Fitting a minibinder to a sigma factor

How does a small protein grip a helix whose greasy side chains lie among lysines and other charged groups? Nonpolar surface gains from being covered, while a charge pays for losing water unless it finds a partner. That is the problem at this site on a sigma-70 family RNA polymerase sigma factor from Turicibacter sanguinis.

Target sequence: MTKEQITVAVIKLKMYKQKHEVIAMKKSQLALLDSARIKTSSFSDDVGGSRKDIHEKYNEIIEKKDRLKLEVIDLELEVTMIDTALKLMFDDMESESKIITARHVDHKSLKVISKELGFSEATIKRKLKKGEKEFARLLEIAG

Starting 65-residue minibinder: SEELEELIEKARAAKDDPEARREAARGIIRVLVEMLEEDDDDDEEFSPEDLPFAVSLASEFLRDA

In silico complex, binder last:
């Protein structure tokens, strides 16, 4: 694993909670578009605009829904790969898995992690680097 | 980070210029490496649109290298 590859994997781990929030937001947007489409189709005598304008509006809604669905699938796959890598890592490298999660997902300082887990800051730094390398390796395999 | 935002804008603007996109990707990777190496307890909050784009571009560049 190159340093650059490990860095990208760690940044993906730092984005873990944000990805969950974005998934929830995009699923809400899909639900709203489904609701709007149902209301539009049930209002059959609406002649407020030209036939071309109505048709273009329907096409825009469909295209946005299709785009959002693909985005959600991609995000859910990324989250699943992260979850899988952490689970595999936890079986053999429990302290390292806890440390990278505390640092990169929970955004805790090295001092806080040191107090919570009972390792020195020097040990936390060493285990962090070991965990980041193994996480990146496992994330590559899962992908 | 102001430098990362500039590199992301450069990459978005270079959609039709593969060499400029690769240069921006290289810069993005460098900045990300530097950020991770800092002994800094602060994590910057990133745009939900910008950071995923930067990571995706960096991943693509590393895969092709």
């Amino acid at each position: 694993m190159t340093k650059e590859q490990i860095t990208v994997a760690v940044i993906k781990l730092k984005m873990y909670k944000q990805k969950h929030e974005v998934i929830a937001m995009k699923k809400s947007q899909l639900a709203l578009l489904d609701s709007a489409r149902i209301k539009t189709s049930s209002f059959s005598d609406d002649v407020g605009g030209s036939r071309k304008d109505i048709h273009e509006k329907y096409n825009e809604i469909i295209e946005k829904k299709d785009r959002l669905k693909l985005e959600v699938i991609d995000l859910e796959l990324e989250v699943t790969m992260i979850d899988t890598a952490l689970k595999l890592m936890f079986d053999d490298m429990e302290s390292e898995s806890k440390i990278i999660t505390a640092r990169h997902v929970d955004h805790k300082s090295l001092k806080v992690i040191s107090k919570e887990l009972g390792f020195s800051e020097a040990t936390i730094k060493r285990k962090l680097k070991k965990g980041e390398k193994e996480f990146a390796r496992l994330l590559e395999i899962a992908g | 980070s102001e430098e990362l935002e500039e590199l992301i804008e450069k990459a978005r603007a270079a959609k039709d210029d593969p060499e400029a996109r690769r240069e921006a990707a290289r810069g993005i990777i460098r900045v990300l490496v530097e950020m991770l190496e800092e002994d800094d307890d602060d994590d910057e909050e990133f745009s939900p649109e910008d950071l995923p784009f930067a990571v995706s571009l960096a991943s693509e560049f590393l895969r092709d290298a």

The binder's second and third helices lie against the target's Thr7, Val8, Val10, Ile11 and Met15, and the acidic loop between them reaches target Lys14 and Arg103. Each trial mutates the best design so far, called the template. The structures and binding effects may be plausible, but all are computed, not measured.

Trial 1. What happens with L32Y in the second helix and D40N+D43E in the loop?

Result: Predicted affinity falls sharply. In the template, Leu32 touches target Ile11, Asp40 makes a backbone hydrogen bond to target Arg103, and Asp43 pairs with target Lys14 and Arg103. The variant cannot be placed reliably, so the cause stays open.

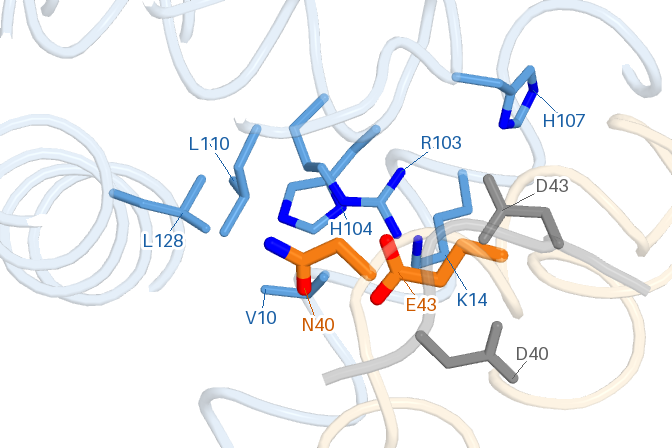
D40N+D43E overlaid on the template's pose near target Lys14, Arg103 and His107, with old side chains gray, new ones orange and target residues blue. Each close-up shows one of several predicted models, with close polar atoms joined by dashes; the discussion ignores those that don't recur across predictions.

Trial 2. How does I29V+V33F, in the second helix, fare?

Result: It comes out far behind in the prediction. Val29 still meets target Glu4, but Phe33 loses that contact, and the binder's Glu37 loses its salt bridge to target Lys3. The ring may be too bulky here.

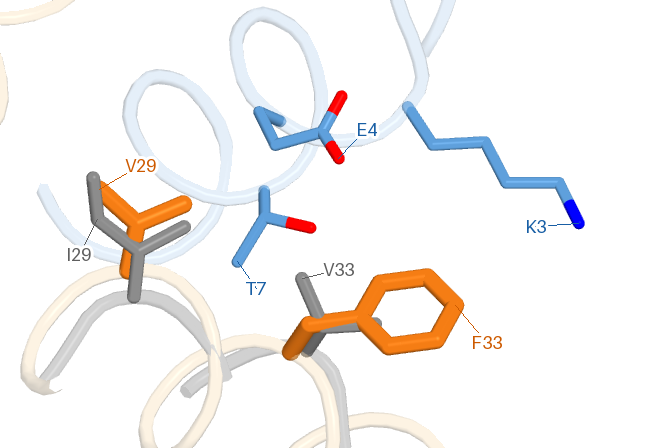
I29V+V33F beside target Lys3, Glu4 and Thr7.

Trial 3. What does L32R+L36Y+P52K do across the two helices?

Result: The modelled interface deteriorates greatly, with no dependable pose. The original residues cover target Ile11, Thr7, Val10 and Met15, a largely nonpolar surface that may suit positive charges poorly.

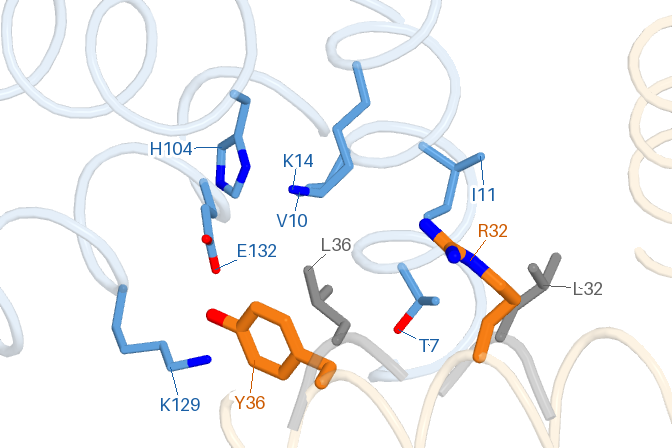
L32R+L36Y overlaid on the template's pose near target Thr7, Val10 and Ile11.

Trial 4. What about L32I with the loop mutations D40W+F46Y?

Result: Predicted affinity is much lower. Leu32 rests on target Ile11 and Asp40 bonds to target Arg103 in the template, while Phe46 has no lasting partner. The variant's placement is too uncertain to explain the loss.

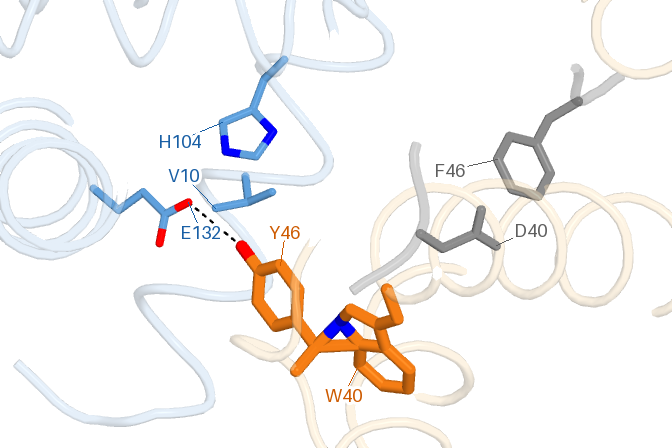
D40W+F46Y with target Val10, His104 and Glu132.

Trial 5. Does S47V+L62A, in the loop and third helix, help or hurt?

Result: The variant is predicted to bind far worse, and finds no settled position. Ser47 has no regular contact, whereas Leu62 covers target Glu4, Gln5 and Val8, so shortening the leucine is the likelier cause.

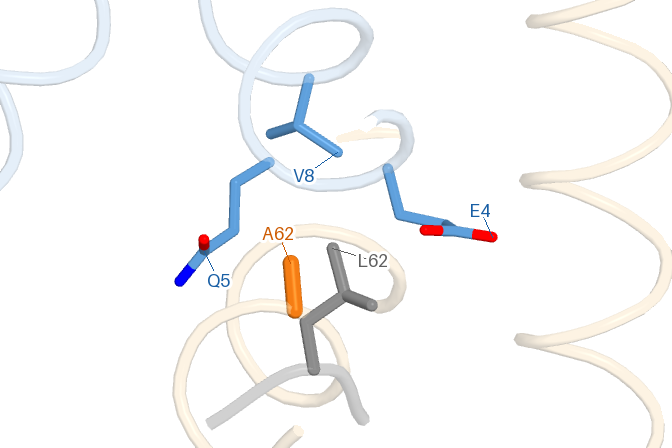
L62A beside target Glu4, Gln5 and Val8.

Trial 6. What follows from E37D+P48V, on either side of the loop?

Result: Predicted affinity rises, and this becomes the template. The shorter Asp37 keeps the salt bridge to target Lys3 with less packing, while Val48 loses proline's faint touch on target Gln18. These contacts do not explain the gain.

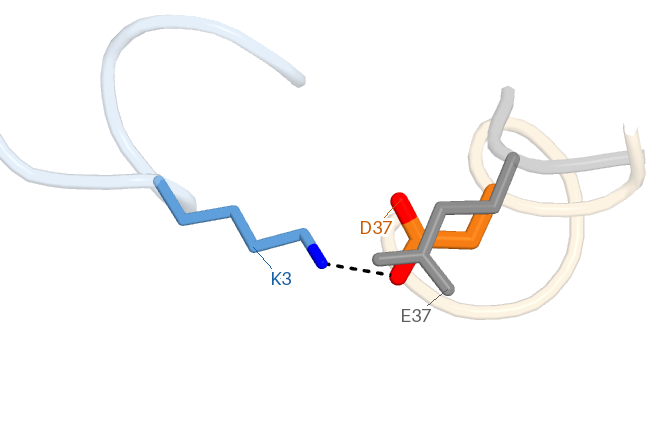
E37D beside target Lys3.

Trial 7. How does the template respond to L36V+D43E+A58L?

Result: It is predicted to bind much worse. Val36 still meets target Thr7 and Val10, and Leu58 reaches target Val8. Glu43, however, loses aspartate's links to target Lys14, Arg103 and His107. Keeping a charge does not guarantee keeping its partners.

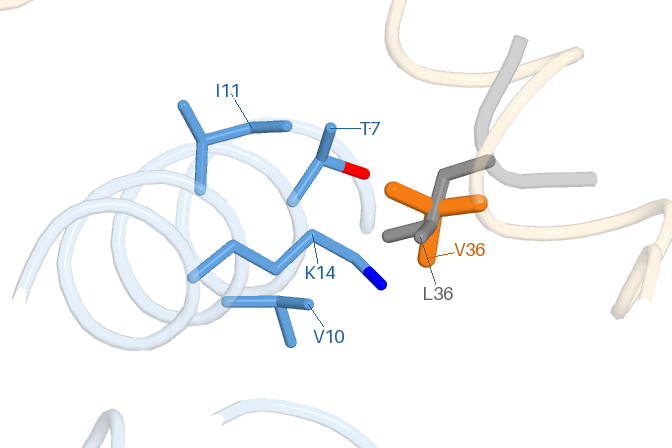
L36V among target Thr7, Val10, Ile11 and Lys14.

Trial 8. What does L36H+S59E, one mutation in each contacting helix, bring?

Result: Predicted affinity is lower. His36 adds a hydrogen bond to target Glu132, and Glu59 replaces serine's hydrogen bond to target Lys12 with a salt bridge. Meanwhile Asp43 loses target Lys14 and His107, and Val55 leaves target Met15, perhaps outweighing those additions.

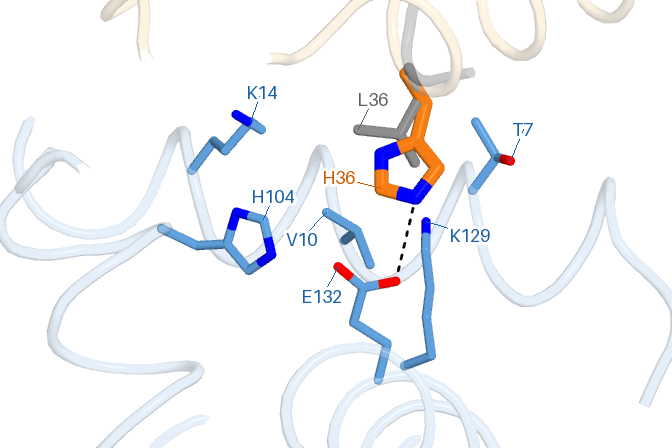
L36H near target Thr7, Val10 and Glu132.

Trial 9. Where does L36Y with the loop mutations D39E+D41Y land?

Result: It comes out behind in the prediction. Tyr36 keeps target Thr7 but loses target Val10, and Glu39 only grazes target Lys125, where aspartate forms a salt bridge. Position 41 trades target Ser109 for Lys14, apparently without compensating.

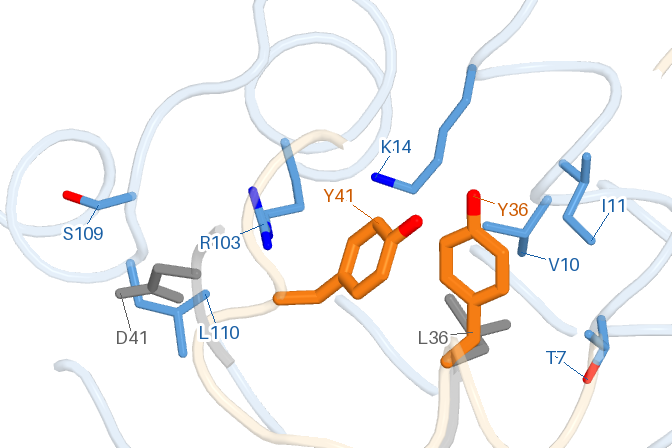
L36Y+D41Y with target Thr7, Val10, Lys14 and Ser109.

Trial 10. What comes of F46W in the loop and P52R+V55I in the third helix?

Result: The modelled interface deteriorates. Arg52 gains a salt bridge to target Glu78, and Ile55 exchanges target Met15 for Val8. But Trp46 abandons phenylalanine's place on target Ile11 and Lys14, and Asp43 loses its salt bridges, which may cost more.

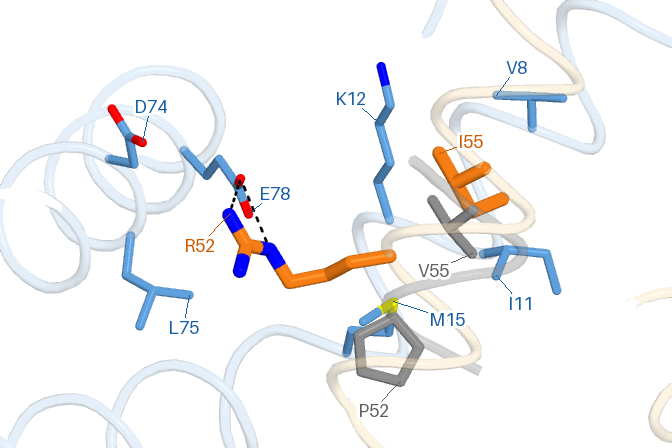
P52R+V55I near target Val8, Met15, Leu75 and Glu78.

Trial 11. What if two side chains shrink, through D37A+F46V?

Result: Predicted affinity falls. Ala37 cannot pair with target Lys3, and Val46 no longer reaches target Ile11 and Lys14. Either loss could be responsible.

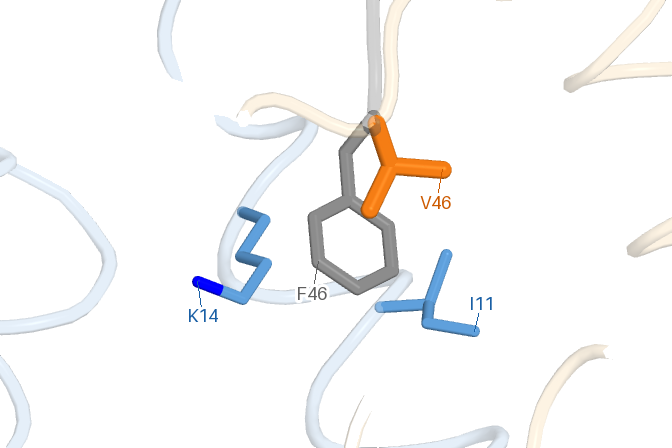
F46V with target Ile11 and Lys14.

Trial 12. How does L32F+E44L+A65Q compare?

Result: The modelled interface improves, and all three mutations are carried forward. Phe32 stays on target Ile11, and Leu44 covers target Ile11 and Lys14, where the loop's glutamate had no stable contact. The terminal Gln65 remains free. Asp39 and Asp41 take over target Arg103 from the binder's Asp43. Added nonpolar burial plausibly helps, though no mutation is isolated.

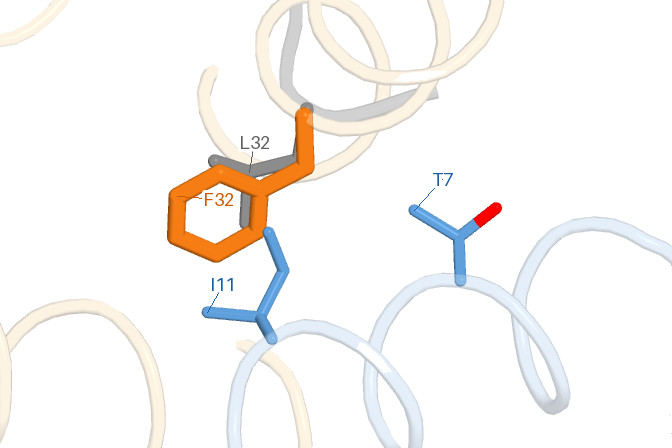
L32F beside target Thr7 and Ile11.

Trial 13. What is the effect of E2P+S59E, in the first and third helices?

Result: Predicted affinity is about the same, so the template stays. Position 2 remains off the interface, while Glu59 touches target Val8 and pairs with target Lys12. That salt bridge may be worth little more than serine's hydrogen bond.

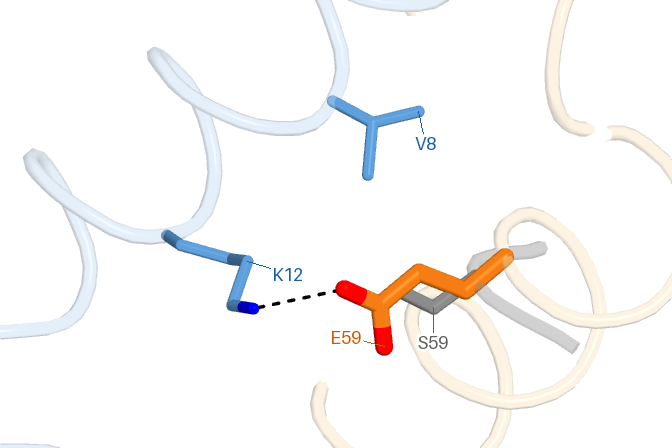
S59E beside target Val8 and Lys12.

Trial 14. What does F32A+L36I do to the second helix's hold?

Result: Predicted affinity falls steeply. Ala32 scarcely reaches target Ile11, and both Ile36 and the binder's Leu44 lose it. Uncovering this hydrophobic residue probably outweighs a new backbone hydrogen bond from Ile36 to target Lys129.

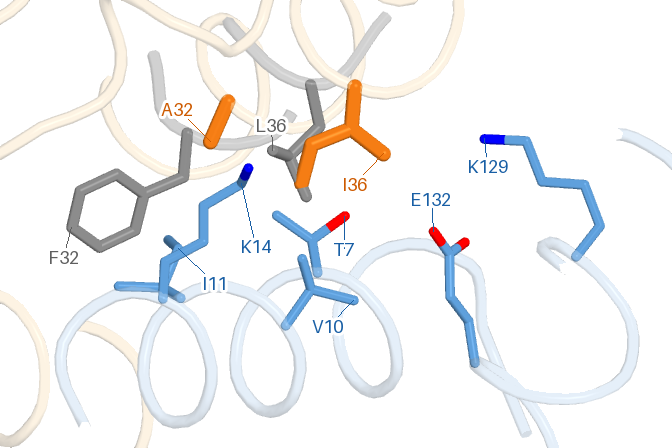
F32A+L36I near target Thr7, Val10, Ile11 and Lys129.

Trial 15. What if D39N+A58E moves a negative charge from the loop to the third helix?

Result: The variant comes out far behind in the prediction, and its pose shifts. Asn39 gives up the salt bridge to target Arg103. Glu58 pairs with target Lys12 but approaches target Glu78, a likely repulsion, and Leu44 lifts off target Ile11 and Lys14.

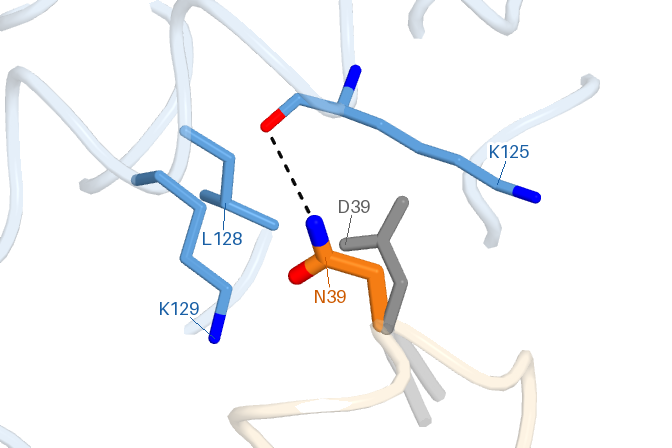
D39N near target Lys125, Leu128 and Lys129, with the template overlaid on the variant's pose.

Trial 16. How do the helices take L36E+S59Y?

Result: Predicted affinity is far lower. Glu36 pairs with target Lys14, yet puts a charge against target Val10 and near the like-charged target Glu132, both probably costly. Tyr59 loses serine's hydrogen bond to target Lys12.

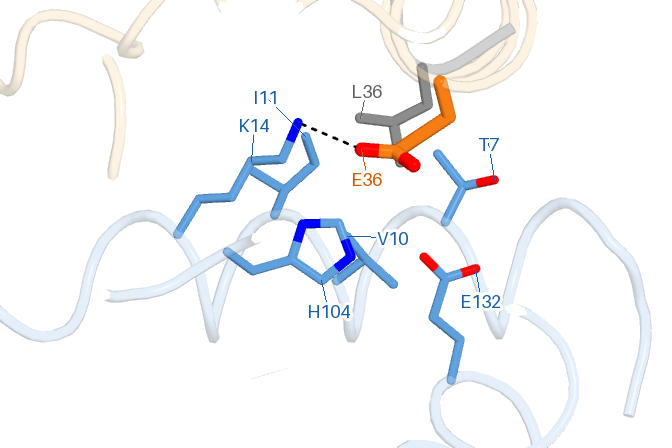
L36E among target Thr7, Val10, Lys14 and Glu132.

Trial 17. Which way does L44E+L51Y go?

Result: It is predicted to bind worse. Tyr51 keeps leucine's contact with target Met15, but Glu44 leaves target Ile11 and Lys14, and the loop's salt bridges rearrange. This supports a role for Leu44 without proving it.

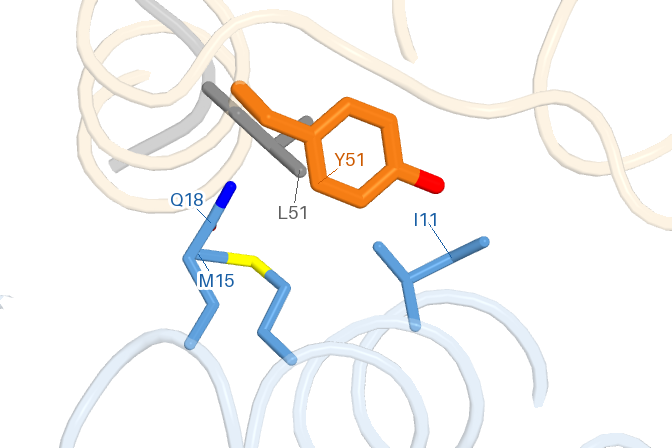
L51Y beside target Ile11, Met15 and Gln18.

Trial 18. What happens when the helices carry I29V+P52S+S59E?

Result: Predicted affinity is higher, making this the template. Val29 retains target Glu4, Ser52 has only a light touch where proline rested on target Met15, and Glu59 meets target Val8 and pairs with target Lys12. The binder's Val48 gains target Gln18. Credit is uncertain, since S59E brings no clear gain alongside E2P, but tolerance of I29V here points to V33F as the problem in trial 2.

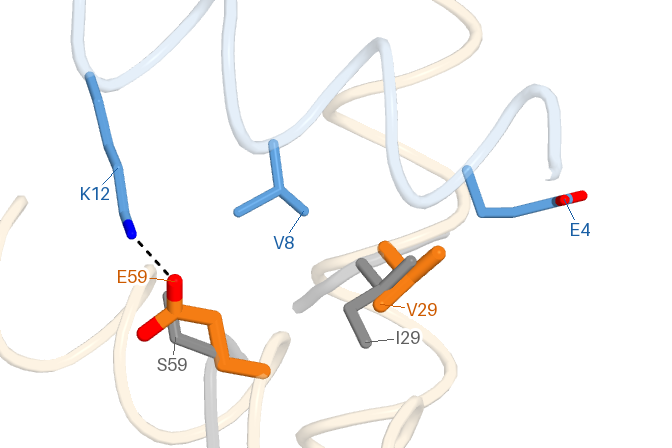
I29V+S59E with target Glu4, Val8 and Lys12.

Trial 19. What do the shorter side chains of L36G+D41S+E59D change?

Result: The modelled interface deteriorates. Gly36 has no side chain to cover target Thr7 and Val10, and Ser41 loses aspartate's bonds to target Lys14, Arg103 and His107. Asp59 still pairs with target Lys12 but misses target Val8. Each may contribute.

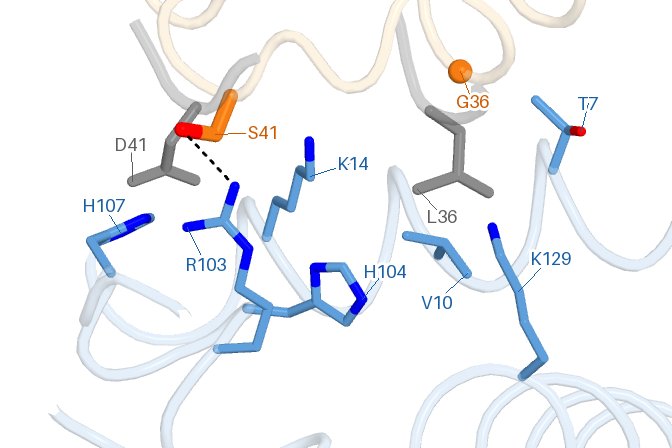
L36G+D41S near target Thr7, Val10, Lys14 and Arg103.

The best design overall comes from trial 18. It carries I29V+L32F+E37D+E44L+P48V+P52S+S59E+A65Q and is predicted to bind far better than the start, with a confidently modelled interface.

Final sequence: SEELEELIEKARAAKDDPEARREAARGIVRVFVEMLDEDDDDDLEFSVEDLSFAVSLAEEFLRDQ

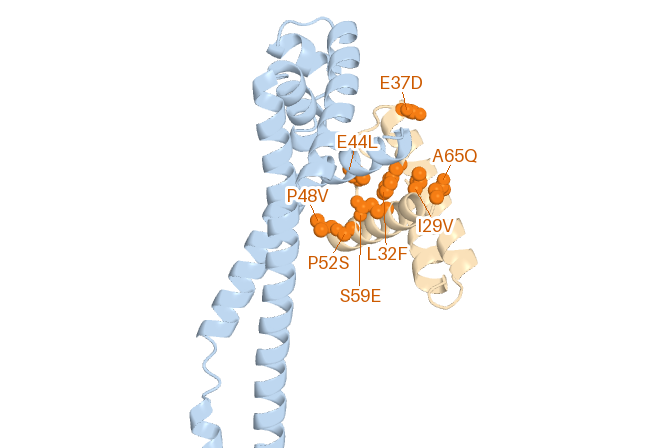
The final complex, with the target pale blue, the binder pale orange and side chains that differ from the start as orange spheres.

What does this target want? The predictions favor nonpolar cover along its helix: binder Phe32 and Val55 on target Ile11, Val33 on target Thr7, Leu36 on target Thr7 and Val10, Leu44 on target Lys14, and Leu51 on target Met15. The binder's Val48 and Leu62 extend that cover at either end. Every variant replacing Leu36 comes out behind, though always with other mutations present.

Around this core, the predictions favor acids facing positive charges: Asp37 with target Lys3, Asp39 and Asp41 with target Arg103, and Glu59 with target Lys12, where serine also serves. They disfavor variants that cut binder positions 32, 36, 46 or 62 down to small residues, put a ring at 33, charge the nonpolar core, or bring acids near target Glu78 or Glu132. A new salt bridge appears to be a poor trade when existing packing is lost with it.